Mutating an antibody Fv against the phage T4 late transcription coactivator

Target, the late transcription coactivator of Enterobacteria phage T4: MTQFSLNDIRPVDETGLSEKELSIKKEKDEIAKLLDRQENGFIIEKMVEEFGMSYLEATTAFLEENSIPETQFAKFIPSGIIEKIQSEAIDENLLRPSVVRCEKTNTLDFLL

Starting Fv, numbered sequentially along each chain: VH: QVQLVQSGAEVKKPGASVKVSCKGSGYSFSLSFIHWVRQAPGQRLEWIGEIFAWFGLTKYNQKFKGRVTLTVDISASTAYMELSSLRSEDTAVYYCARMRYSPTTWLLMIWGQGTLVTVSS VL: DVVMTQSPLSLPVTPGEPASISCRSSQSLVNSKGYNFLNWYLQKPGQSPQLLIYGVSNRSSGVPDRFSGSGSGTDFTLKISRVEAEDVGVYYCMQKTRRSITFGQGTKVEIK

In silico complex, binder last:
Amino acid sequence: MTQFSLNDIRPVDETGLSEKELSIKKEKDEIAKLLDRQENGFIIEKMVEEFGMSYLEATTAFLEENSIPETQFAKFIPSGIIEKIQSEAIDENLLRPSVVRCEKTNTLDFLL
Amino acid sequence: QVQLVQSGAEVKKPGASVKVSCKGSGYSFSLSFIHWVRQAPGQRLEWIGEIFAWFGLTKYNQKFKGRVTLTVDISASTAYMELSSLRSEDTAVYYCARMRYSPTTWLLMIWGQGTLVTVSS
Amino acid sequence: DVVMTQSPLSLPVTPGEPASISCRSSQSLVNSKGYNFLNWYLQKPGQSPQLLIYGVSNRSSGVPDRFSGSGSGTDFTLKISRVEAEDVGVYYCMQKTRRSITFGQGTKVEIK
């Protein structure tokens, strides 16, 4: 028989998870919330409405606040927001006329 | 922590050009709107323009159109402002500033330390 | 373009006394939710501007309670309830639209 067991003295919280396991779970839960593109779209729309931001400004603020790399844009940002960024760019004459007729994409390539 | 570090002071003759650099750290440079603002001695702060780093999209104060060019080098996390055809009236401290939008502050500007440009004969 | 007008342009004060700075915009700054894009900055000698007040009345982190902002629409006020020696410098109001940023002329606060 063992003289003692370290398992008996190891701290465990009420969920049975270690502190490291709880931290990993919290990160996974936060990432899952960010994958709700419709909700992200509503948050961005509120920024535009309440603070007079452009859709580009509001979207970049959302990405930065949530530590989302711009290369993963389509994963987190709904196409309706992308269409509004494109519409703003057309209205502000930021796009060449030939680019205005490009087919829809779920990217920001039309700003190149 | 977010920092904007500008290039050093410059002395130029009328008719020359100056290019001021602004290196950012501690944030996603590609998602940044970098603004340029100047302040001549005894004058108000004057907005020069902005650049969105990811695509190099610029907006300029109409006062400076034709003389100012804003650019970025994303791989170096650095923005540049070039002002040409310098006059004595262009003597000023030139600032870069990063506009940060957040749920708590919404229009926070983070400023570089400033770059003195002196234009004299 | 929005024109920002400050008064007074020079404000000599005695330490311990109140100070008040006015800022007027040529256009209303309020959005549909009542948010006004108006900030106050202090530029101390030899330094870059530092944020004091954002959104008319909100103190930035670390700004003492003696600073307060008020106003709506076109008329805005910064108040210092008891001026201290460290408060000397030039105070600017600032507005932002999607097209431009505009600063007031500045108000130089100095000790009598």

All structures and effects on binding described here are computed predictions, not laboratory measurements.

The first variant combines VH F52Y, VH Y101F, VH T105G and VL S60A, and is predicted to outperform the starting design. VH Y52 still lies against target L56 and T60 and adds a hydrogen bond to T60. VH F101 stays on target M53 and E57 but loses its hydrogen bond to E57. VH G105 brushes target F51 and M53, while VL A60 makes no lasting contact. The new hydrogen bond may help, though no mutation is isolated. This variant becomes the reference, the best design so far and the base for further mutations.

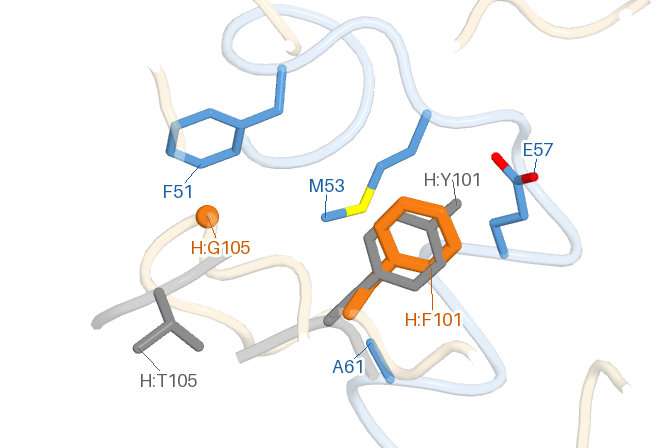
VH Y101F and VH T105G near target F51, M53, E57 and A61, with old side chains gray, new ones orange and target residues blue. Dashes in these pictures mark polar contacts in a single prediction; the text follows the consensus of the predictions, so the two can differ.

With VH L31K, VH W54N, VH R100V and VL K96Y, predicted binding is far worse than for the reference. In the reference, VH L31 rests on target T60, L63 and E70, and VH W54 on target E70, F73 and L108. VH R100 and VL K96 form salt bridges with target E64 and E57, respectively. The variant cannot be placed reliably, so lost packing and charge pairing are only a plausible explanation. The reference stays.

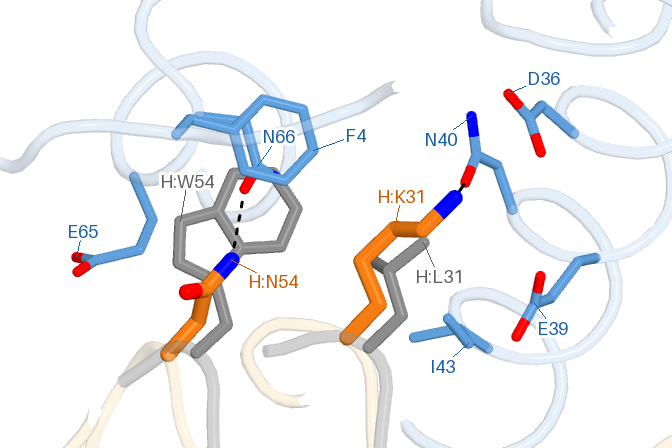
VH L31K and VH W54N, with the old binder laid onto the new pose, and target D36, E39, N40, I43, E65 and N66.

Next come VH F55V, VH F101N and VH S102I, which together hurt predicted binding. VH V55 keeps target L111 and L112 but no longer reaches L108. VH N101 only grazes target M53 and E57, where phenylalanine packed, and VH I102 remains as marginal as the serine. Reduced hydrophobic contact probably outweighs a new salt bridge from VH R100 to target E65. None is kept.

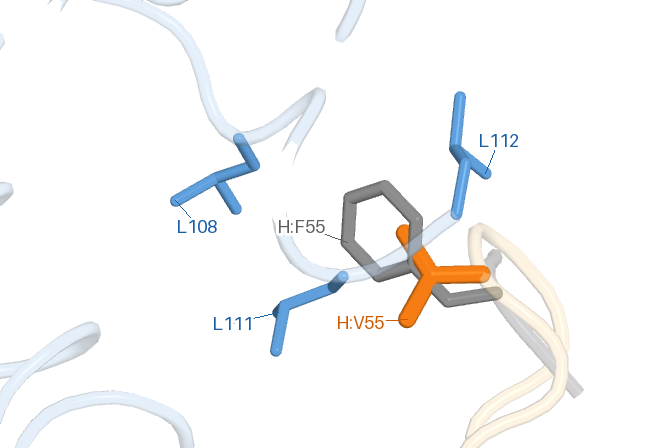
VH F55V beside target L108, L111 and L112.

The variant with VH W54K and VL R98M is modelled to bind about as tightly as the reference. The pose shifts, and VH K54 trades the tryptophan's contacts with target E70, F73 and L108 for packing against F110 and a hydrogen bond to its backbone. VL M98 stays on target S54 but gives up the salt bridge to E88. Gains and losses appear to cancel, and the reference is unchanged.

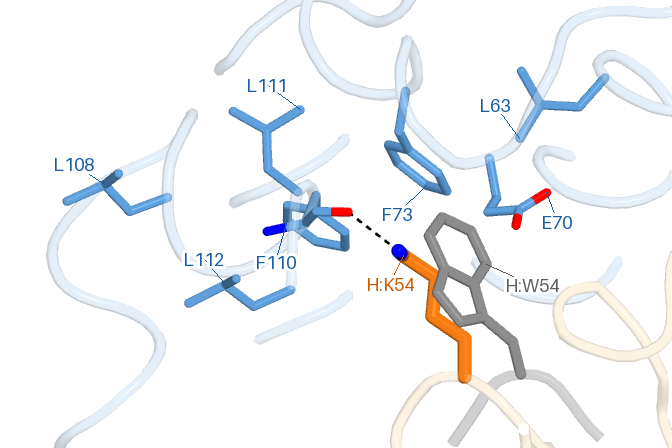
VH W54K with target E70, F73, L108 and F110.

Predicted affinity following VH F33T, VH K59W and VL Y35L is essentially unchanged. In a shifted pose, VH W59 replaces a salt bridge to target E92 with broad packing across L56, A89, E92, R96 and V99. VH T33 and VL L35 only skim target T60 and F51, respectively, where their aromatic predecessors sat firmly. The added ring may compensate for those removed. The mutations are not carried forward.

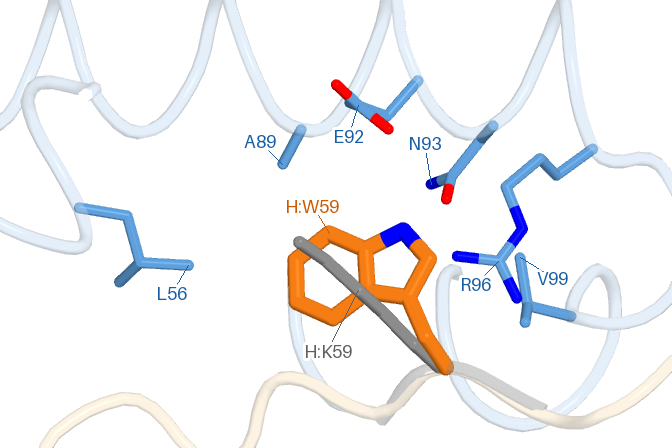
VH K59W, with the old binder laid onto the new pose, near target L56, A89, E92, R96 and V99.

Set against the reference, the variant with VH P103M and VL K33S is a slightly stronger predicted binder. VH P103 touched target M47 and E65, and methionine extends this to A61 and F62. Its backbone, which unlike proline's has an amide hydrogen, also bonds to target E65. VL S33 keeps the contact with target E50 and adds a hydrogen bond to the E49 backbone. Either mutation could account for the gain, and both enter the new reference.

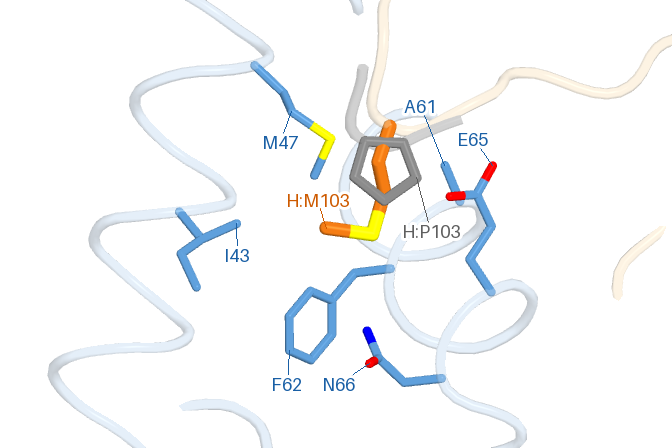
VH P103M among target M47, A61, F62 and E65.

The set VH W54L, VH F101Y and VH G105T is predicted to underperform the reference. VH L54 retains target E70 and picks up L112, but loses F73 and L108. VH Y101 regains its hydrogen bond to target E57, while VH T105 loses glycine's light touch on target F51 and M53. The salt bridge from VH K59 to target E92 also goes. The restored hydrogen bond seems insufficient to cover these losses, and the set is dropped.

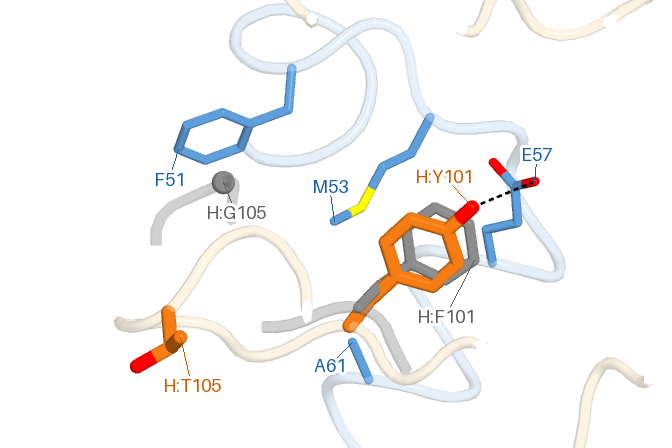
VH F101Y and VH G105T near target F51, M53, E57 and A61.

For VH S30Y, VH R100G and VL K96N, the prediction is worse than for the reference. VH S30 hydrogen-bonded to target E70, and tyrosine now bonds to the backbone of I68 and E70. However, VH G100 and VL N96 lose the salt bridges to target E64 and E57 and hold no lasting contact. Removing positive charge opposite this acidic helix is a likely cause. The reference stands.

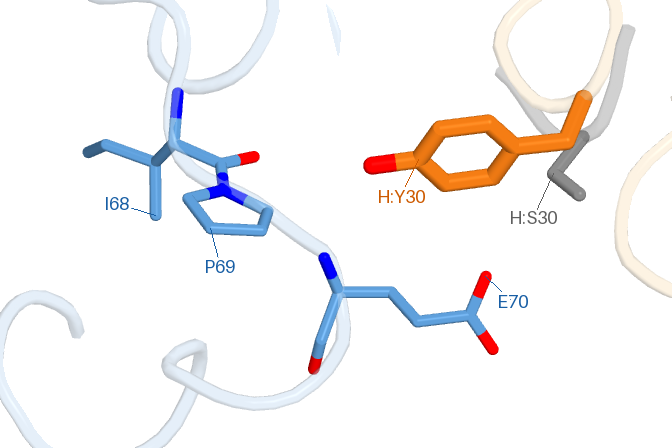
VH S30Y beside target I68, P69 and E70.

Next are VH W54L, VH M103A, VH G105T and VL K96G, which hurt predicted binding severely. VH L54 keeps target E70 and F73 but not L108. VH A103 loses all of methionine's contacts with target M47, A61, F62 and E65, and VH T105 no longer brushes target F51 and M53. VL G96 cannot pair with target E57. Giving up packing and a salt bridge together may explain the size of the drop. Nothing is retained.

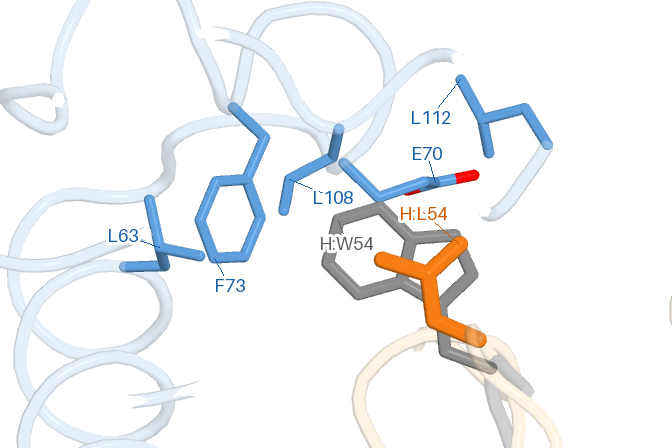
VH W54L with target L63, E70, F73, L108 and L112.

The variant with VH Y52F, VH M103P, VH G105T and VL S33N is expected to bind less tightly than the reference. VH F52 lacks the hydroxyl that bonded to target T60, VH P103 holds only target E65, and VH T105 again makes no lasting contact. VL N33 leans on target E49 without serine's hydrogen bond to the backbone. The decline is consistent with undoing earlier gains, though it cannot be assigned to one position. The reference is kept.

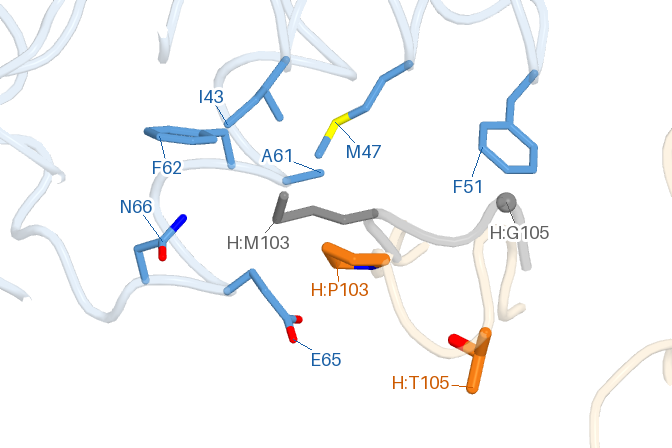
VH M103P and VH G105T near target M47, F51, A61, F62 and E65.

Computed affinity following VH L107S, VL V30D and VL R98L turns out slightly higher. In the current reference, VL R98 touches target S54 and has no salt bridge. Leucine keeps that contact and adds target M53, a suitable nonpolar partner. Elsewhere, VH F55 moves from target L112 to L56, and VH L57 gains target A89. VH 107 and VL 30 make no lasting contact before or after, so contacts do not explain any part they play. This variant becomes the reference.

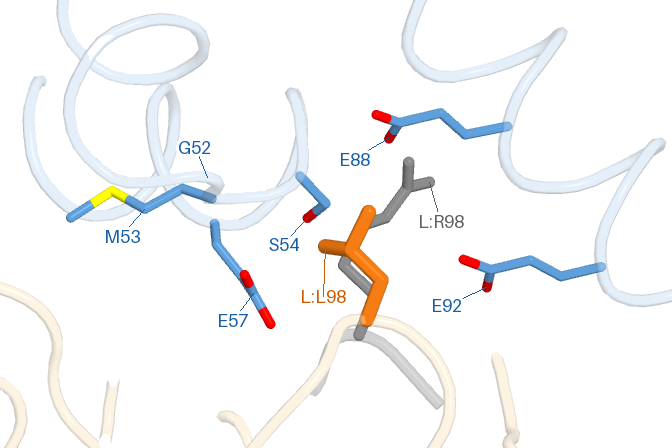
VL R98L with target M53, S54, E57 and E88.

Compared with this reference, the variant with VH S28N, VH F55L, VH F101I and VL N36S is a roughly equivalent predicted binder. VH N28 preserves the hydrogen bond to target E70, and VH I101 the packing on target M53 and E57. VH L55 leaves target L56 for T105 and L108, with a backbone hydrogen bond to K104. VL 36 remains out of contact. Similar side-chain chemistry may explain the tie, and the reference stays.

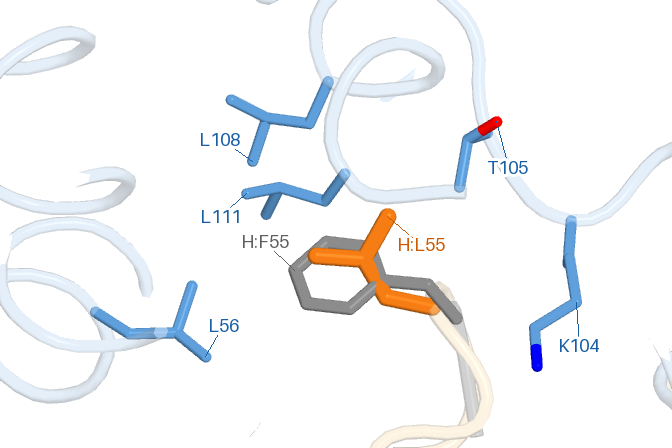
VH F55L with target L56, K104, T105, L108 and L111.

The pair VH F101V and VH M103N slightly underperforms the reference in prediction. VH V101 still covers target M53 and E57 and adds A61. VH N103 only grazes target M47, F51 and E65, losing methionine's packing and backbone hydrogen bond. The short, polar asparagine looks the likelier cause, although the pair is not separated. Neither is adopted.

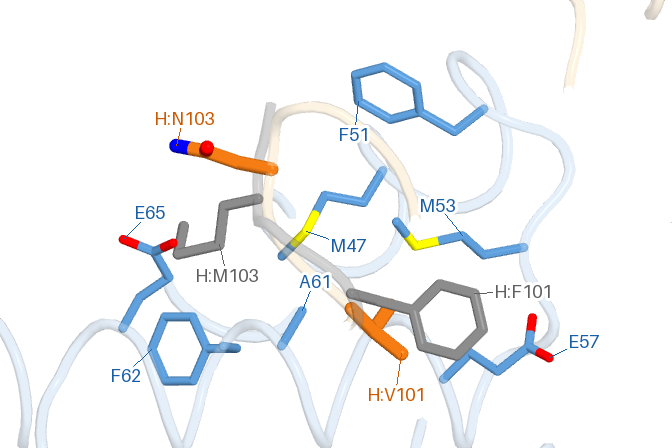
VH M103N and VH F101V near target M47, M53, E57, A61, F62 and E65.

With VH S28N, VH F55L and VH F101I, predicted binding is about level with the reference. VH N28 again bonds to target E70, and VH I101 again sits on target M53 and E57. This time VH L55 exchanges target L56 for L108 and L111. The similar outcome with and without VL N36S suggests that this mutation matters little. The reference is unchanged.

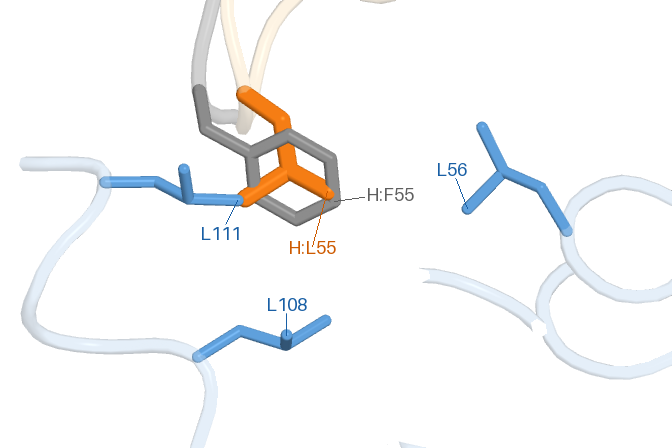
VH F55L beside target L56, L108 and L111.

The best design overall carries VH F52Y, Y101F, P103M, T105G and L107S, with VL V30D, K33S, S60A and R98L. It is predicted to bind far better than the starting design, and its interface is modelled with confidence.

Final sequence: VH: QVQLVQSGAEVKKPGASVKVSCKGSGYSFSLSFIHWVRQAPGQRLEWIGEIYAWFGLTKYNQKFKGRVTLTVDISASTAYMELSSLRSEDTAVYYCARMRFSMTGWSLMIWGQGTLVTVSS VL: DVVMTQSPLSLPVTPGEPASISCRSSQSLDNSSGYNFLNWYLQKPGQSPQLLIYGVSNRASGVPDRFSGSGSGTDFTLKISRVEAEDVGVYYCMQKTLRSITFGQGTKVEIK

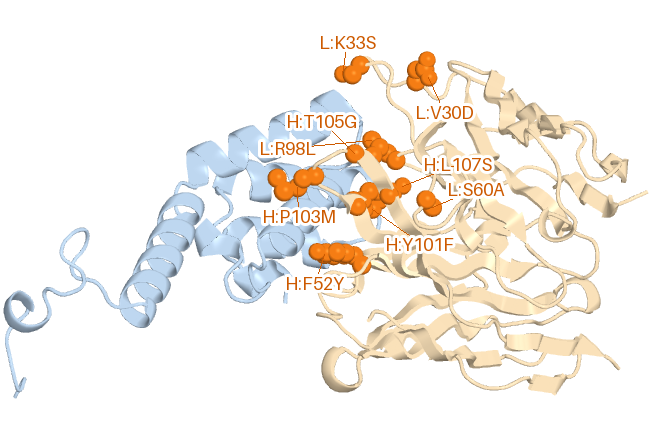
The whole final complex, with the target pale blue, the binder pale orange and side chains that differ from the start as orange spheres.

Against this target, the predictions favor positive charges facing the glutamates, with nonpolar packing between them. Because mutations come in groups, each position's role is an inference. VL K96, VH R98 and VH K59 pair with target E57, E64 and E92, respectively, and VH R100 also lies against E64. VH 103 appears to suit methionine, long enough to reach target M47, A61 and F62. Target M53 takes hydrophobic side chains at VL 98 and VH 101, where a ring seems optional. Hydroxyl groups fit at VH Y52 opposite target T60, VL S33 at the target E49 backbone, and VH S28 and S30 beside target E70.

The predictions disfavor sets that remove the charge at VL 96 or VH 100, replace VH M103 with a shorter residue, put asparagine at VH 101, or exchange VH G105 for threonine. Tryptophan is the safer choice at VH 54, against target E70 and F73, although a lysine variant holds level in a shifted pose.